# Designing a minibinder against histidine-rich glycoprotein

The target is a cystatin domain of human histidine-rich glycoprotein.

Target sequence: NTKDSPVLIDFFEDTERYRKQANKALEKYKEENDDFASFRVDRIERVARVRGGEGTGYFVDFSVRNCPRHHFPRHPNVFGFCRADLFYDVEALDLESPKNLVINCEVFDPQEHENING

Starting binder sequence: MKQSKEEIIENLIDLAKFFFGLDEEEAKELGKKLKESKDKSVDELLKILKSFADEAEKKEAKKPKNKKKLFFLKIFSRVFKFLKKMYKKYN

Modelled complex:
């Protein structure tokens, strides 16, 4: 087996480099989750890359924020968190076409929870 | 050019900090468990990591204030499968 390379892990400080990947992942999520139609990528919080002889994985943590088309200034933001996992073969030429892309998101609204608990 | 068991253990600790958001005490606890088992296979080390994540998820589920950490713990099984694939040749 000529692909017996070490497993290398990188943690990126310049996480904004991966905003395009986060955007692509969120758009995929919206195709099956209409509740997220008005959400936009907010911050790219953490990015890790794991490389080896079997391929490469990128793990992108990002926040999302509700951005309604008709915006009134009085309403609080509703936000959530997403994890996008992008997998590439060793033959991949760029990051635009992952072999597999899996995304999970969860909504968090602290103002709604505060009113209920109060 | 194979990685040493010590290097693999440090990688797993670093990944756990990333995936679970471990604080310093939690990272030290995981590190101790992994280092005590450094003579075992990488598959055994990954099982230790999985067990640690499962226990952390149960504890976090009782404290829903940290929804972000619980979210990441719940999806760890997907990352675990990927890690098993990447380290397969070290067993």
């Amino acid at each position: 087996n000529t692909k017996d390379s070490p497993v290398l892990i990188d943690f990126f400080e310049d996480t904004e480099r991966y905003r395009k990947q986060a955007n692509k992942a969120l758009e995929k999520y919206k195709e099956e989750n209409d509740d997220f139609a008005s959400f936009r990528v907010d911050r790219i919080e953490r990015v890790a890359r794991v490389r080896g002889g079997e391929g490469t994985g990128y793990f992108v943590d990002f926040s999302v924020r509700n951005c309604p088309r008709h915006h009134f200034p009085r309403h609080p933001n509703v936000f959530g968190f997403c994890r996008a996992d992008l997998f590439y073969d060793v033959e991949a030429l760029d990051l635009e076409s992952p072999k597999n892309l899996v995304i999970n998101c969860e909504v968090f609204d602290p103002q709604e929870h505060e009113n209920i608990n109060g | 050019m194979k990685q040493s068991k010590e290097e693999i253990i440090e990688n797993l600790i670093d990944l756990a900090k990333f995936f679970f958001g471990l604080d310093e005490e939690e990272a030290k606890e995981l590190g101790k468990k992994l280092k005590e088992s450094k003579d075992k296979s990488v598959d055994e080390l990954l099982k230790i990591l999985k067990s640690f994540a499962d226990e952390a998820e149960k504890k976090e589920a009782k404290k829903p204030k940290n929804k972000k950490k619980l979210f990441f713990l719940k999806i760890f099984s997907r990352v675990f499968k990927f890690l098993k694939k990447m380290y397969k040749k070290y067993n």

All structures and binding outcomes here are computed predictions, not laboratory measurements.

1. Problem: Is the binder predicted to be stronger after changing its tyrosine 87 to phenylalanine? Solution: No, it is predicted to be weaker, and the starting design remains the running best. Either ring, on the binder's fourth helix, touches target Val7. Elsewhere, binder Arg78 loses its salt bridge to target Asp85 while binder Lys67 gains one to target Glu106, so the contacts offer no clear explanation.

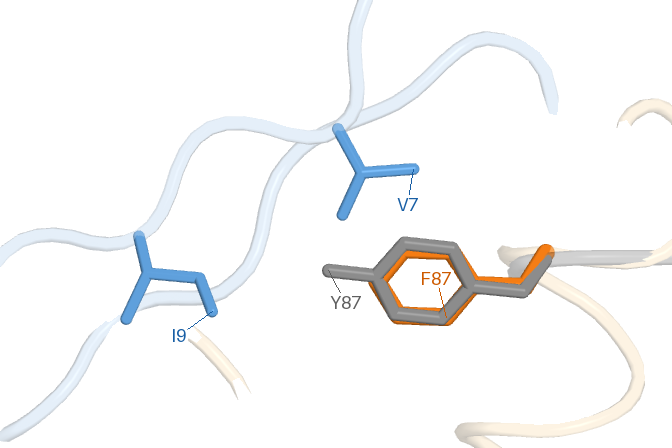
Tyrosine 87 to phenylalanine, with the old side chain in gray, the new one in orange, and target Val7 and Ile9 in blue. Throughout, dashed lines are the polar contacts of just the one model drawn; a bond that most other predictions lack is treated as absent in the text.

2. Problem: Is predicted binding lower or higher after changing lysine 67 to isoleucine on the binder's fourth helix? Solution: Neither; it is essentially the same, and lysine stays. The side chain trades target Phe108 for target Glu106, while binder Lys68 picks up Phe108, which may compensate.

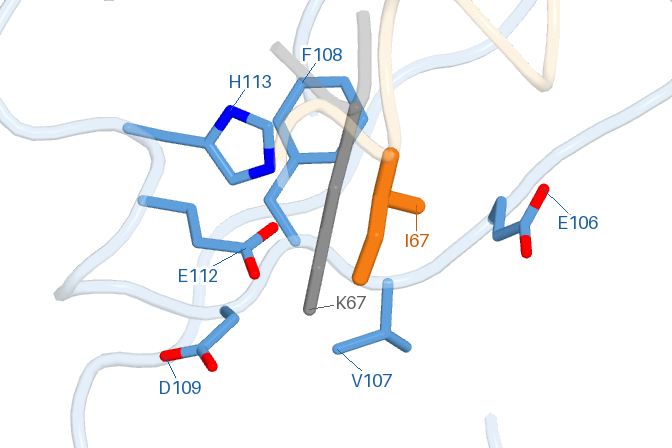
Lysine 67 to isoleucine, near target Glu106, Phe108 and Glu112.

3. Problem: What does changing the binder's asparagine 11 to glutamine and methionine 86 to isoleucine do to the modelled complex? Solution: It strengthens it in the prediction, and this candidate becomes the running best. On the first helix, the longer Gln11 keeps the contact with target Ile9 and reaches the backbone of target Val7 with a hydrogen bond. On the fourth, Met86 lies against target Val50, Arg51, Gly52 and Glu54, whereas the branched Ile86 meets Val7, Gly52 and Gly55. Either substitution, or both, could be responsible.

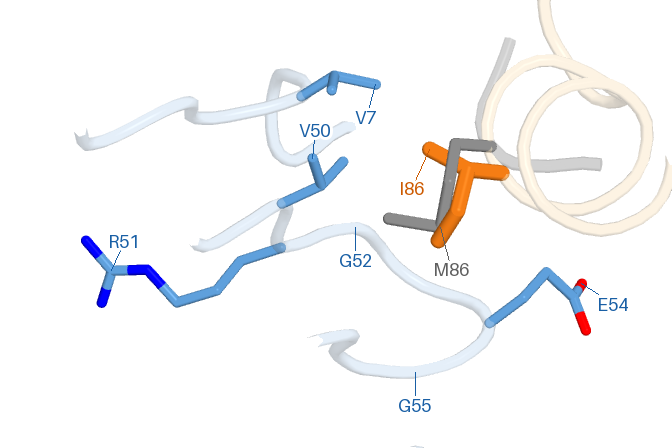
Methionine 86 to isoleucine, among target Val7, Val50, Arg51, Gly52, Glu54 and Gly55.

4. Problem: Would changing the binder's phenylalanine 82 to isoleucine make it bind less well than the running best? Solution: No, it is expected to bind about as well, and phenylalanine stays. From the fourth helix, the ring covers target Val50, Thr56, Gly57, Phe59 and Phe87, while isoleucine reaches only Phe59 and Asp85. A smaller hydrophobic side chain appears sufficient on these strands.

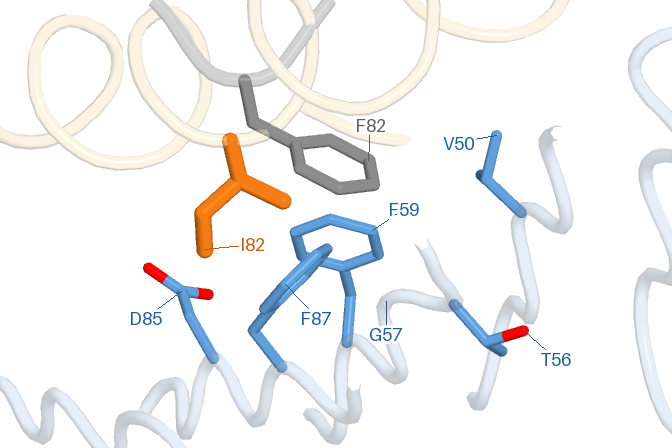
Phenylalanine 82 to isoleucine, facing target Val50, Phe59, Asp85 and Phe87.

5. Problem: Is the binder predicted to be stronger after changing its glutamine 3 to threonine and phenylalanine 18 to isoleucine? Solution: No, it is predicted to be far weaker, and both substitutions are dropped. Gln3, in a loop, touches target Pro6 and hydrogen-bonds to the Val7 backbone. Phe18, on the first helix, nestles among target Phe11, Arg46, Val47, Ala48 and Phe59. Neither replacement holds a lasting contact, and the binder sits differently. An anchor has probably gone, but the two effects cannot be separated.

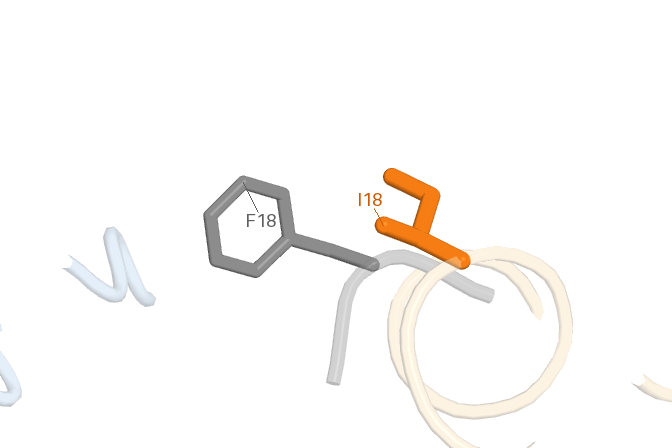
Phenylalanine 18 to isoleucine, with the old binder laid onto the new pose and no target residue near enough to draw.

6. Problem: Is predicted binding lower or higher after changing leucine 15 to phenylalanine on the binder's first helix? Solution: Far lower, so leucine stays. Leucine rests against target Ile9, and phenylalanine keeps that contact while adding target Val50. The contacts do not explain the drop, although the bulkier, rigid ring may fit poorly. Touching more of the target is no guarantee of improvement.

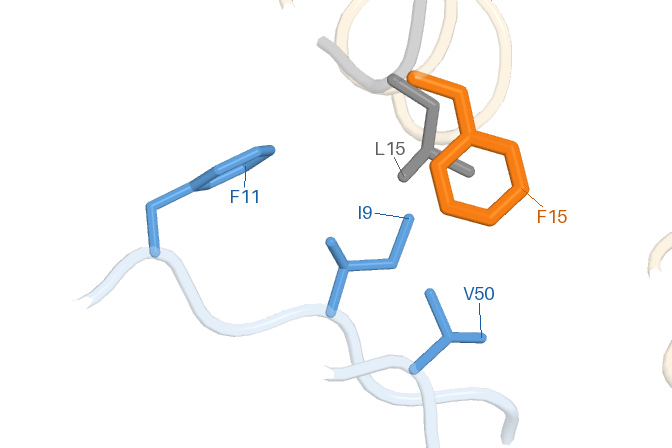
Leucine 15 to phenylalanine, beside target Ile9, Phe11 and Val50.

7. Problem: What does changing phenylalanine 72 to alanine on the binder's fourth helix do to the computed strength of the complex? Solution: Nothing notable, and the running best stands. The ring lies against target Asp61, Phe81 and Arg83, whereas alanine only grazes Arg83. Despite its size, the ring seems to contribute little on this partly charged patch.

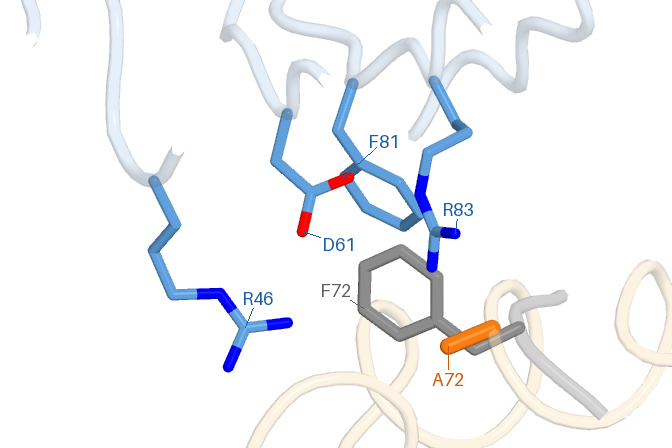
Phenylalanine 72 to alanine, opposite target Arg46, Asp61, Phe81 and Arg83.

8. Problem: Would changing the binder's phenylalanine 71 to threonine make it bind less well than the running best? Solution: Yes, it is predicted to bind less well, so phenylalanine stays. This fourth-helix ring spans target Arg83, Asn104, Cys105 and Glu106. With threonine the pose shifts, and the residue touches target Arg46 and hydrogen-bonds through its backbone to Arg83. A small polar side chain probably cannot replace a broad face lying across the strands.

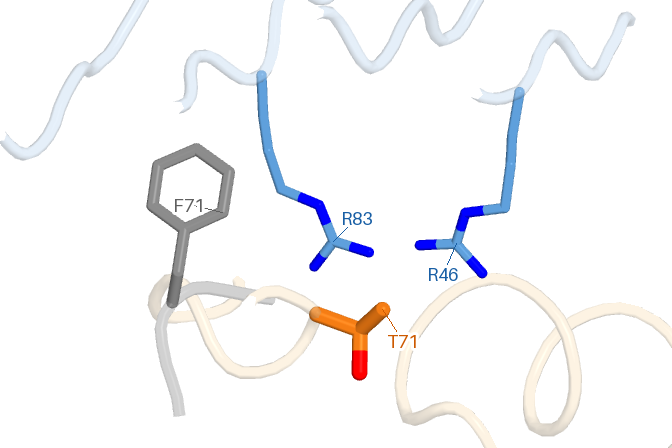
Phenylalanine 71 to threonine, near target Arg46 and Arg83, with the old binder laid onto the new pose.

9. Problem: Is the binder predicted to be stronger after changing its lysine 68 to glutamate and phenylalanine 72 to leucine? Solution: No, it is predicted to bind about as well, and neither substitution is kept. Both positions still touch target Phe81, and Glu68 adds a salt bridge to target Arg46, but Leu72 lacks the ring's contacts with target Asp61 and Arg83. Binder Phe18 also loses its backbone hydrogen bond to Arg46, so gains and losses may cancel.

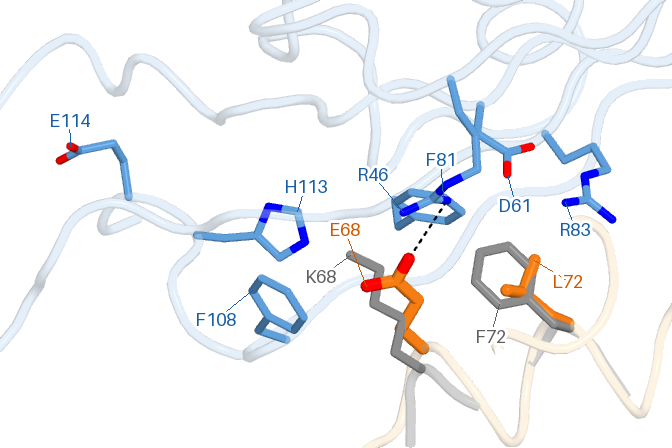
Lysine 68 to glutamate and phenylalanine 72 to leucine, near target Arg46, Asp61, Phe81 and Arg83.

10. Problem: Is predicted binding lower or higher after changing valine 79 to serine and tyrosine 87 to phenylalanine on the binder's fourth helix? Solution: Higher, and both enter the running best. Ser79 preserves valine's contact with target Phe59 and adds a hydrogen bond to target Asp85, a natural partner for a hydroxyl. Binder position 87 still touches target Val7, and the backbones of binder Phe18 and Phe19 gain hydrogen bonds to target Arg83. Candidate 1 makes serine the likelier cause, but that background differs and serine is not tested alone.

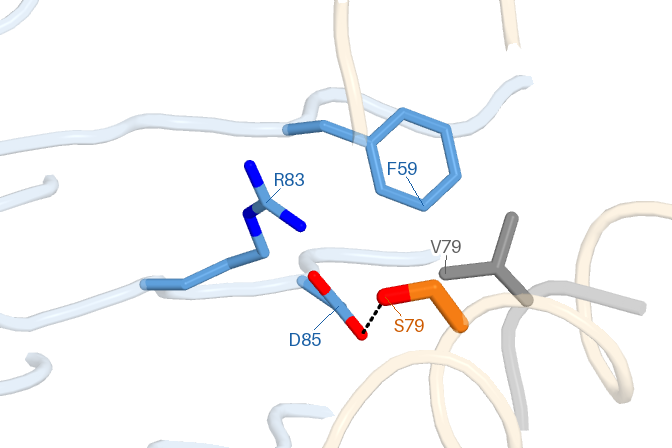
Valine 79 to serine, beside target Phe59, Arg83 and Asp85.

11. Problem: What does changing the binder's phenylalanine 18 to valine and lysine 85 to tyrosine do to the complex? Solution: It is predicted to weaken it greatly, and both are discarded. Val18 still reaches target Phe11 and Arg46 but gives up Val47, Ala48, Phe59 and the backbone hydrogen bonds. On the fourth helix, Tyr85 keeps lysine's contact with target Phe87 and removes a positive charge near target Lys99. That looks harmless, so suspicion falls on the missing ring at 18, though the pairing prevents proof.

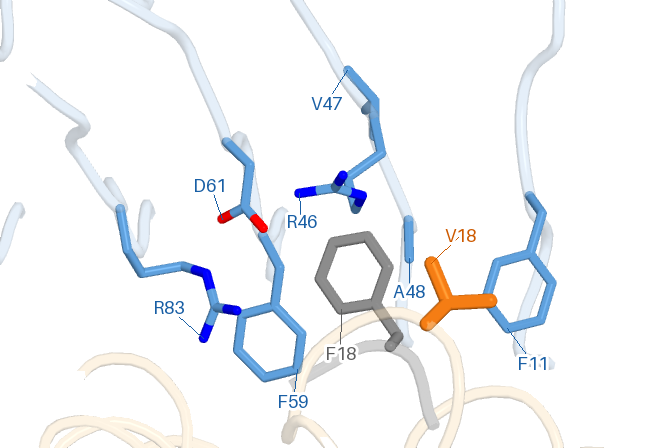
Phenylalanine 18 to valine, among target Phe11, Arg46, Val47, Ala48 and Phe59.

12. Problem: Would changing the binder's isoleucine 86 to leucine make it bind less well than the running best? Solution: No, modelled binding is about equal, and isoleucine stays. Both isomers touch target Val50 and Phe87, with leucine exchanging Arg51 for Gly55, Thr56 and Phe59. This largely nonpolar surface seems to accept either shape.

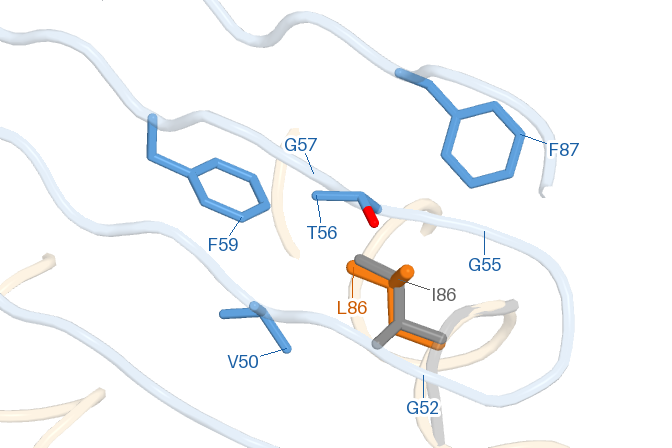
Isoleucine 86 to leucine, against target Val50, Gly55, Thr56, Phe59 and Phe87.

13. Problem: Is the binder predicted to be stronger after changing its lysine 89 to asparagine? Solution: No, predicted binding is much the same, and lysine stays. Near the end of the fourth helix, lysine only brushes target Lys3 and Asp4. Asparagine touches Lys3 and hydrogen-bonds to target Thr2 and Glu54. Such bonds to loops may barely repay the cost of displacing water and restricting motion.

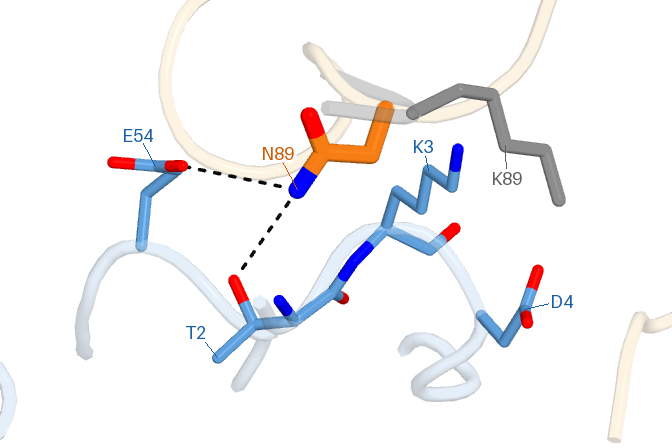
Lysine 89 to asparagine, near target Thr2, Lys3, Asp4 and Glu54.

14. Problem: Is predicted binding lower or higher after changing tyrosine 90 to glutamine on the binder's fourth helix? Solution: Slightly higher, and this candidate becomes the running best. Tyrosine only skims target Lys3 and Ser5, whereas glutamine hydrogen-bonds to the Ser5 backbone. Binder Lys89 also settles against target Gly53 and Glu54. A flexible amide may suit this polar loop a little better than a ring.

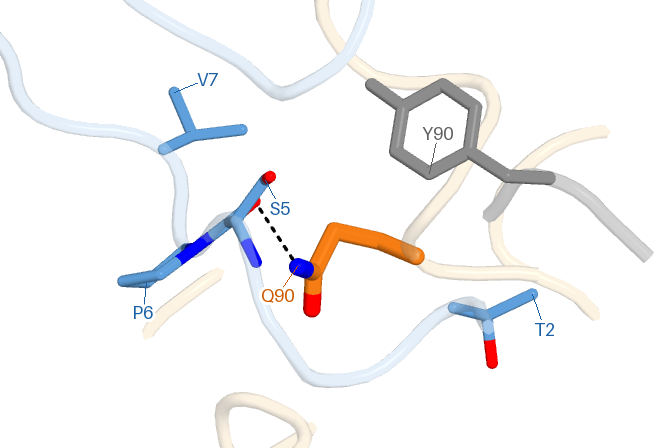
Tyrosine 90 to glutamine, near target Thr2, Ser5, Pro6 and Val7, with the old binder laid onto the new pose.

15. Problem: What does changing the binder's lysine 68 to phenylalanine do to the computed strength of the complex? Solution: Nothing notable, so lysine stays. The ring keeps lysine's contacts with target Phe81 and Phe108 and adds target Phe79, Glu112, His113, Asn115 and Ile116. Why this wider footprint brings no benefit is unclear from the contacts.

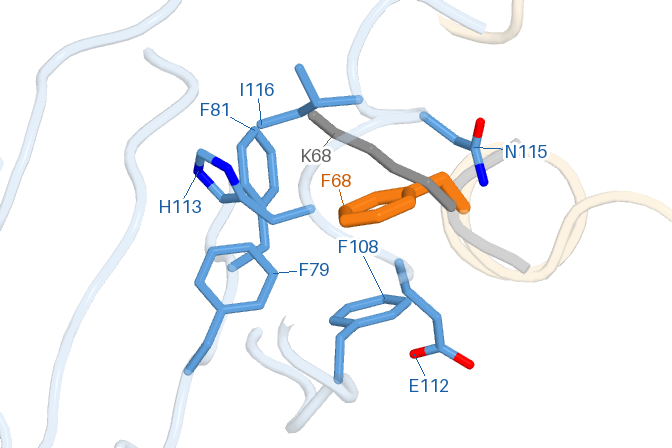
Lysine 68 to phenylalanine, among target Phe79, Phe81, Phe108, His113 and Ile116.

16. Problem: Would changing the binder's lysine 89 to glutamine make it bind less well than the running best? Solution: No, it is expected to bind about as well, and lysine is retained. Lysine touches target Thr2, Gly53 and Glu54, while glutamine meets Asp4 and Gly53 and hydrogen-bonds to the Ser5 backbone. As with asparagine, one set of polar loop contacts seems as good as another here.

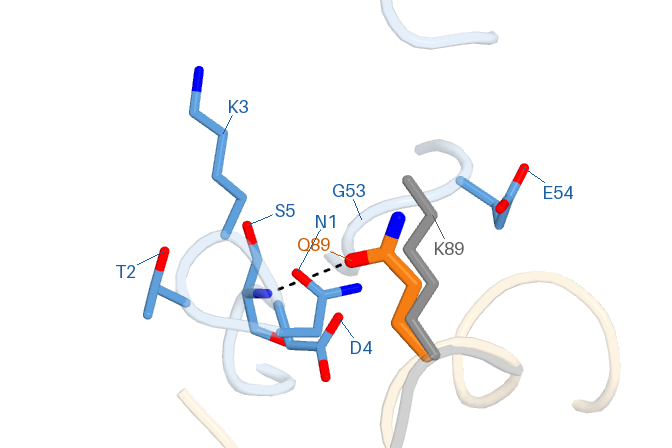
Lysine 89 to glutamine, near target Thr2, Asp4, Ser5, Gly53 and Glu54.

17. Problem: Is the binder predicted to be stronger after changing isoleucine 75 to threonine on its fourth helix? Solution: No, it is predicted to bind about as well, and isoleucine stays. Isoleucine touches target Arg83 and Asn104, and threonine keeps only Asn104. These polar neighbours may explain why a smaller, more polar branched residue is tolerated.

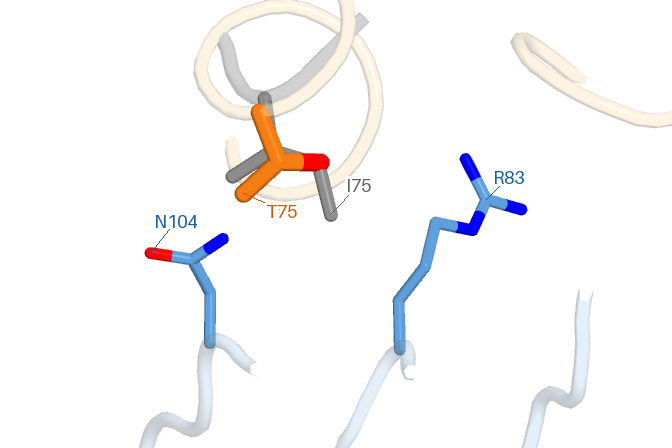
Isoleucine 75 to threonine, beside target Arg83 and Asn104.

The overall best is candidate 14, predicted to bind far better than the starting design, with a confidently modelled interface. It carries asparagine 11 to glutamine, valine 79 to serine, methionine 86 to isoleucine, tyrosine 87 to phenylalanine and tyrosine 90 to glutamine.

Final binder sequence: MKQSKEEIIEQLIDLAKFFFGLDEEEAKELGKKLKESKDKSVDELLKILKSFADEAEKKEAKKPKNKKKLFFLKIFSRSFKFLKKIFKKQN

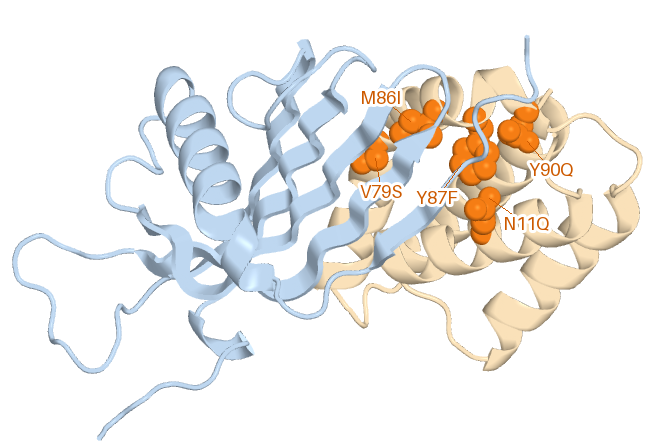
The whole final complex, with the target in pale blue, the binder in pale orange and side chains that differ from the start as orange spheres.

The predictions favor a binder that lays hydrophobic side chains from its first and fourth helices across the target's strands. They favor an aromatic ring at 71, leucine over phenylalanine at 15, and probably a ring at 18, although that evidence comes from paired substitutions. Positions 82 and 86 accept more than one hydrophobic shape. Around this core, the favored design places neutral hydrogen-bonding groups: Ser79 toward target Asp85, and Gln3, Gln11 and Gln90 toward the target backbone at Val7 and Ser5. Of these, only Gln90 is tested alone, and its predicted benefit is slight.

The predictions argue against shrinking binder Phe71 or Phe18, putting a ring at 15, or removing the Tyr87 hydroxyl as a lone change to the starting design. Binder positions 67, 68, 72, 75 and 89 tolerate the substitutions tried, but extra contacts there bring no notable predicted gain.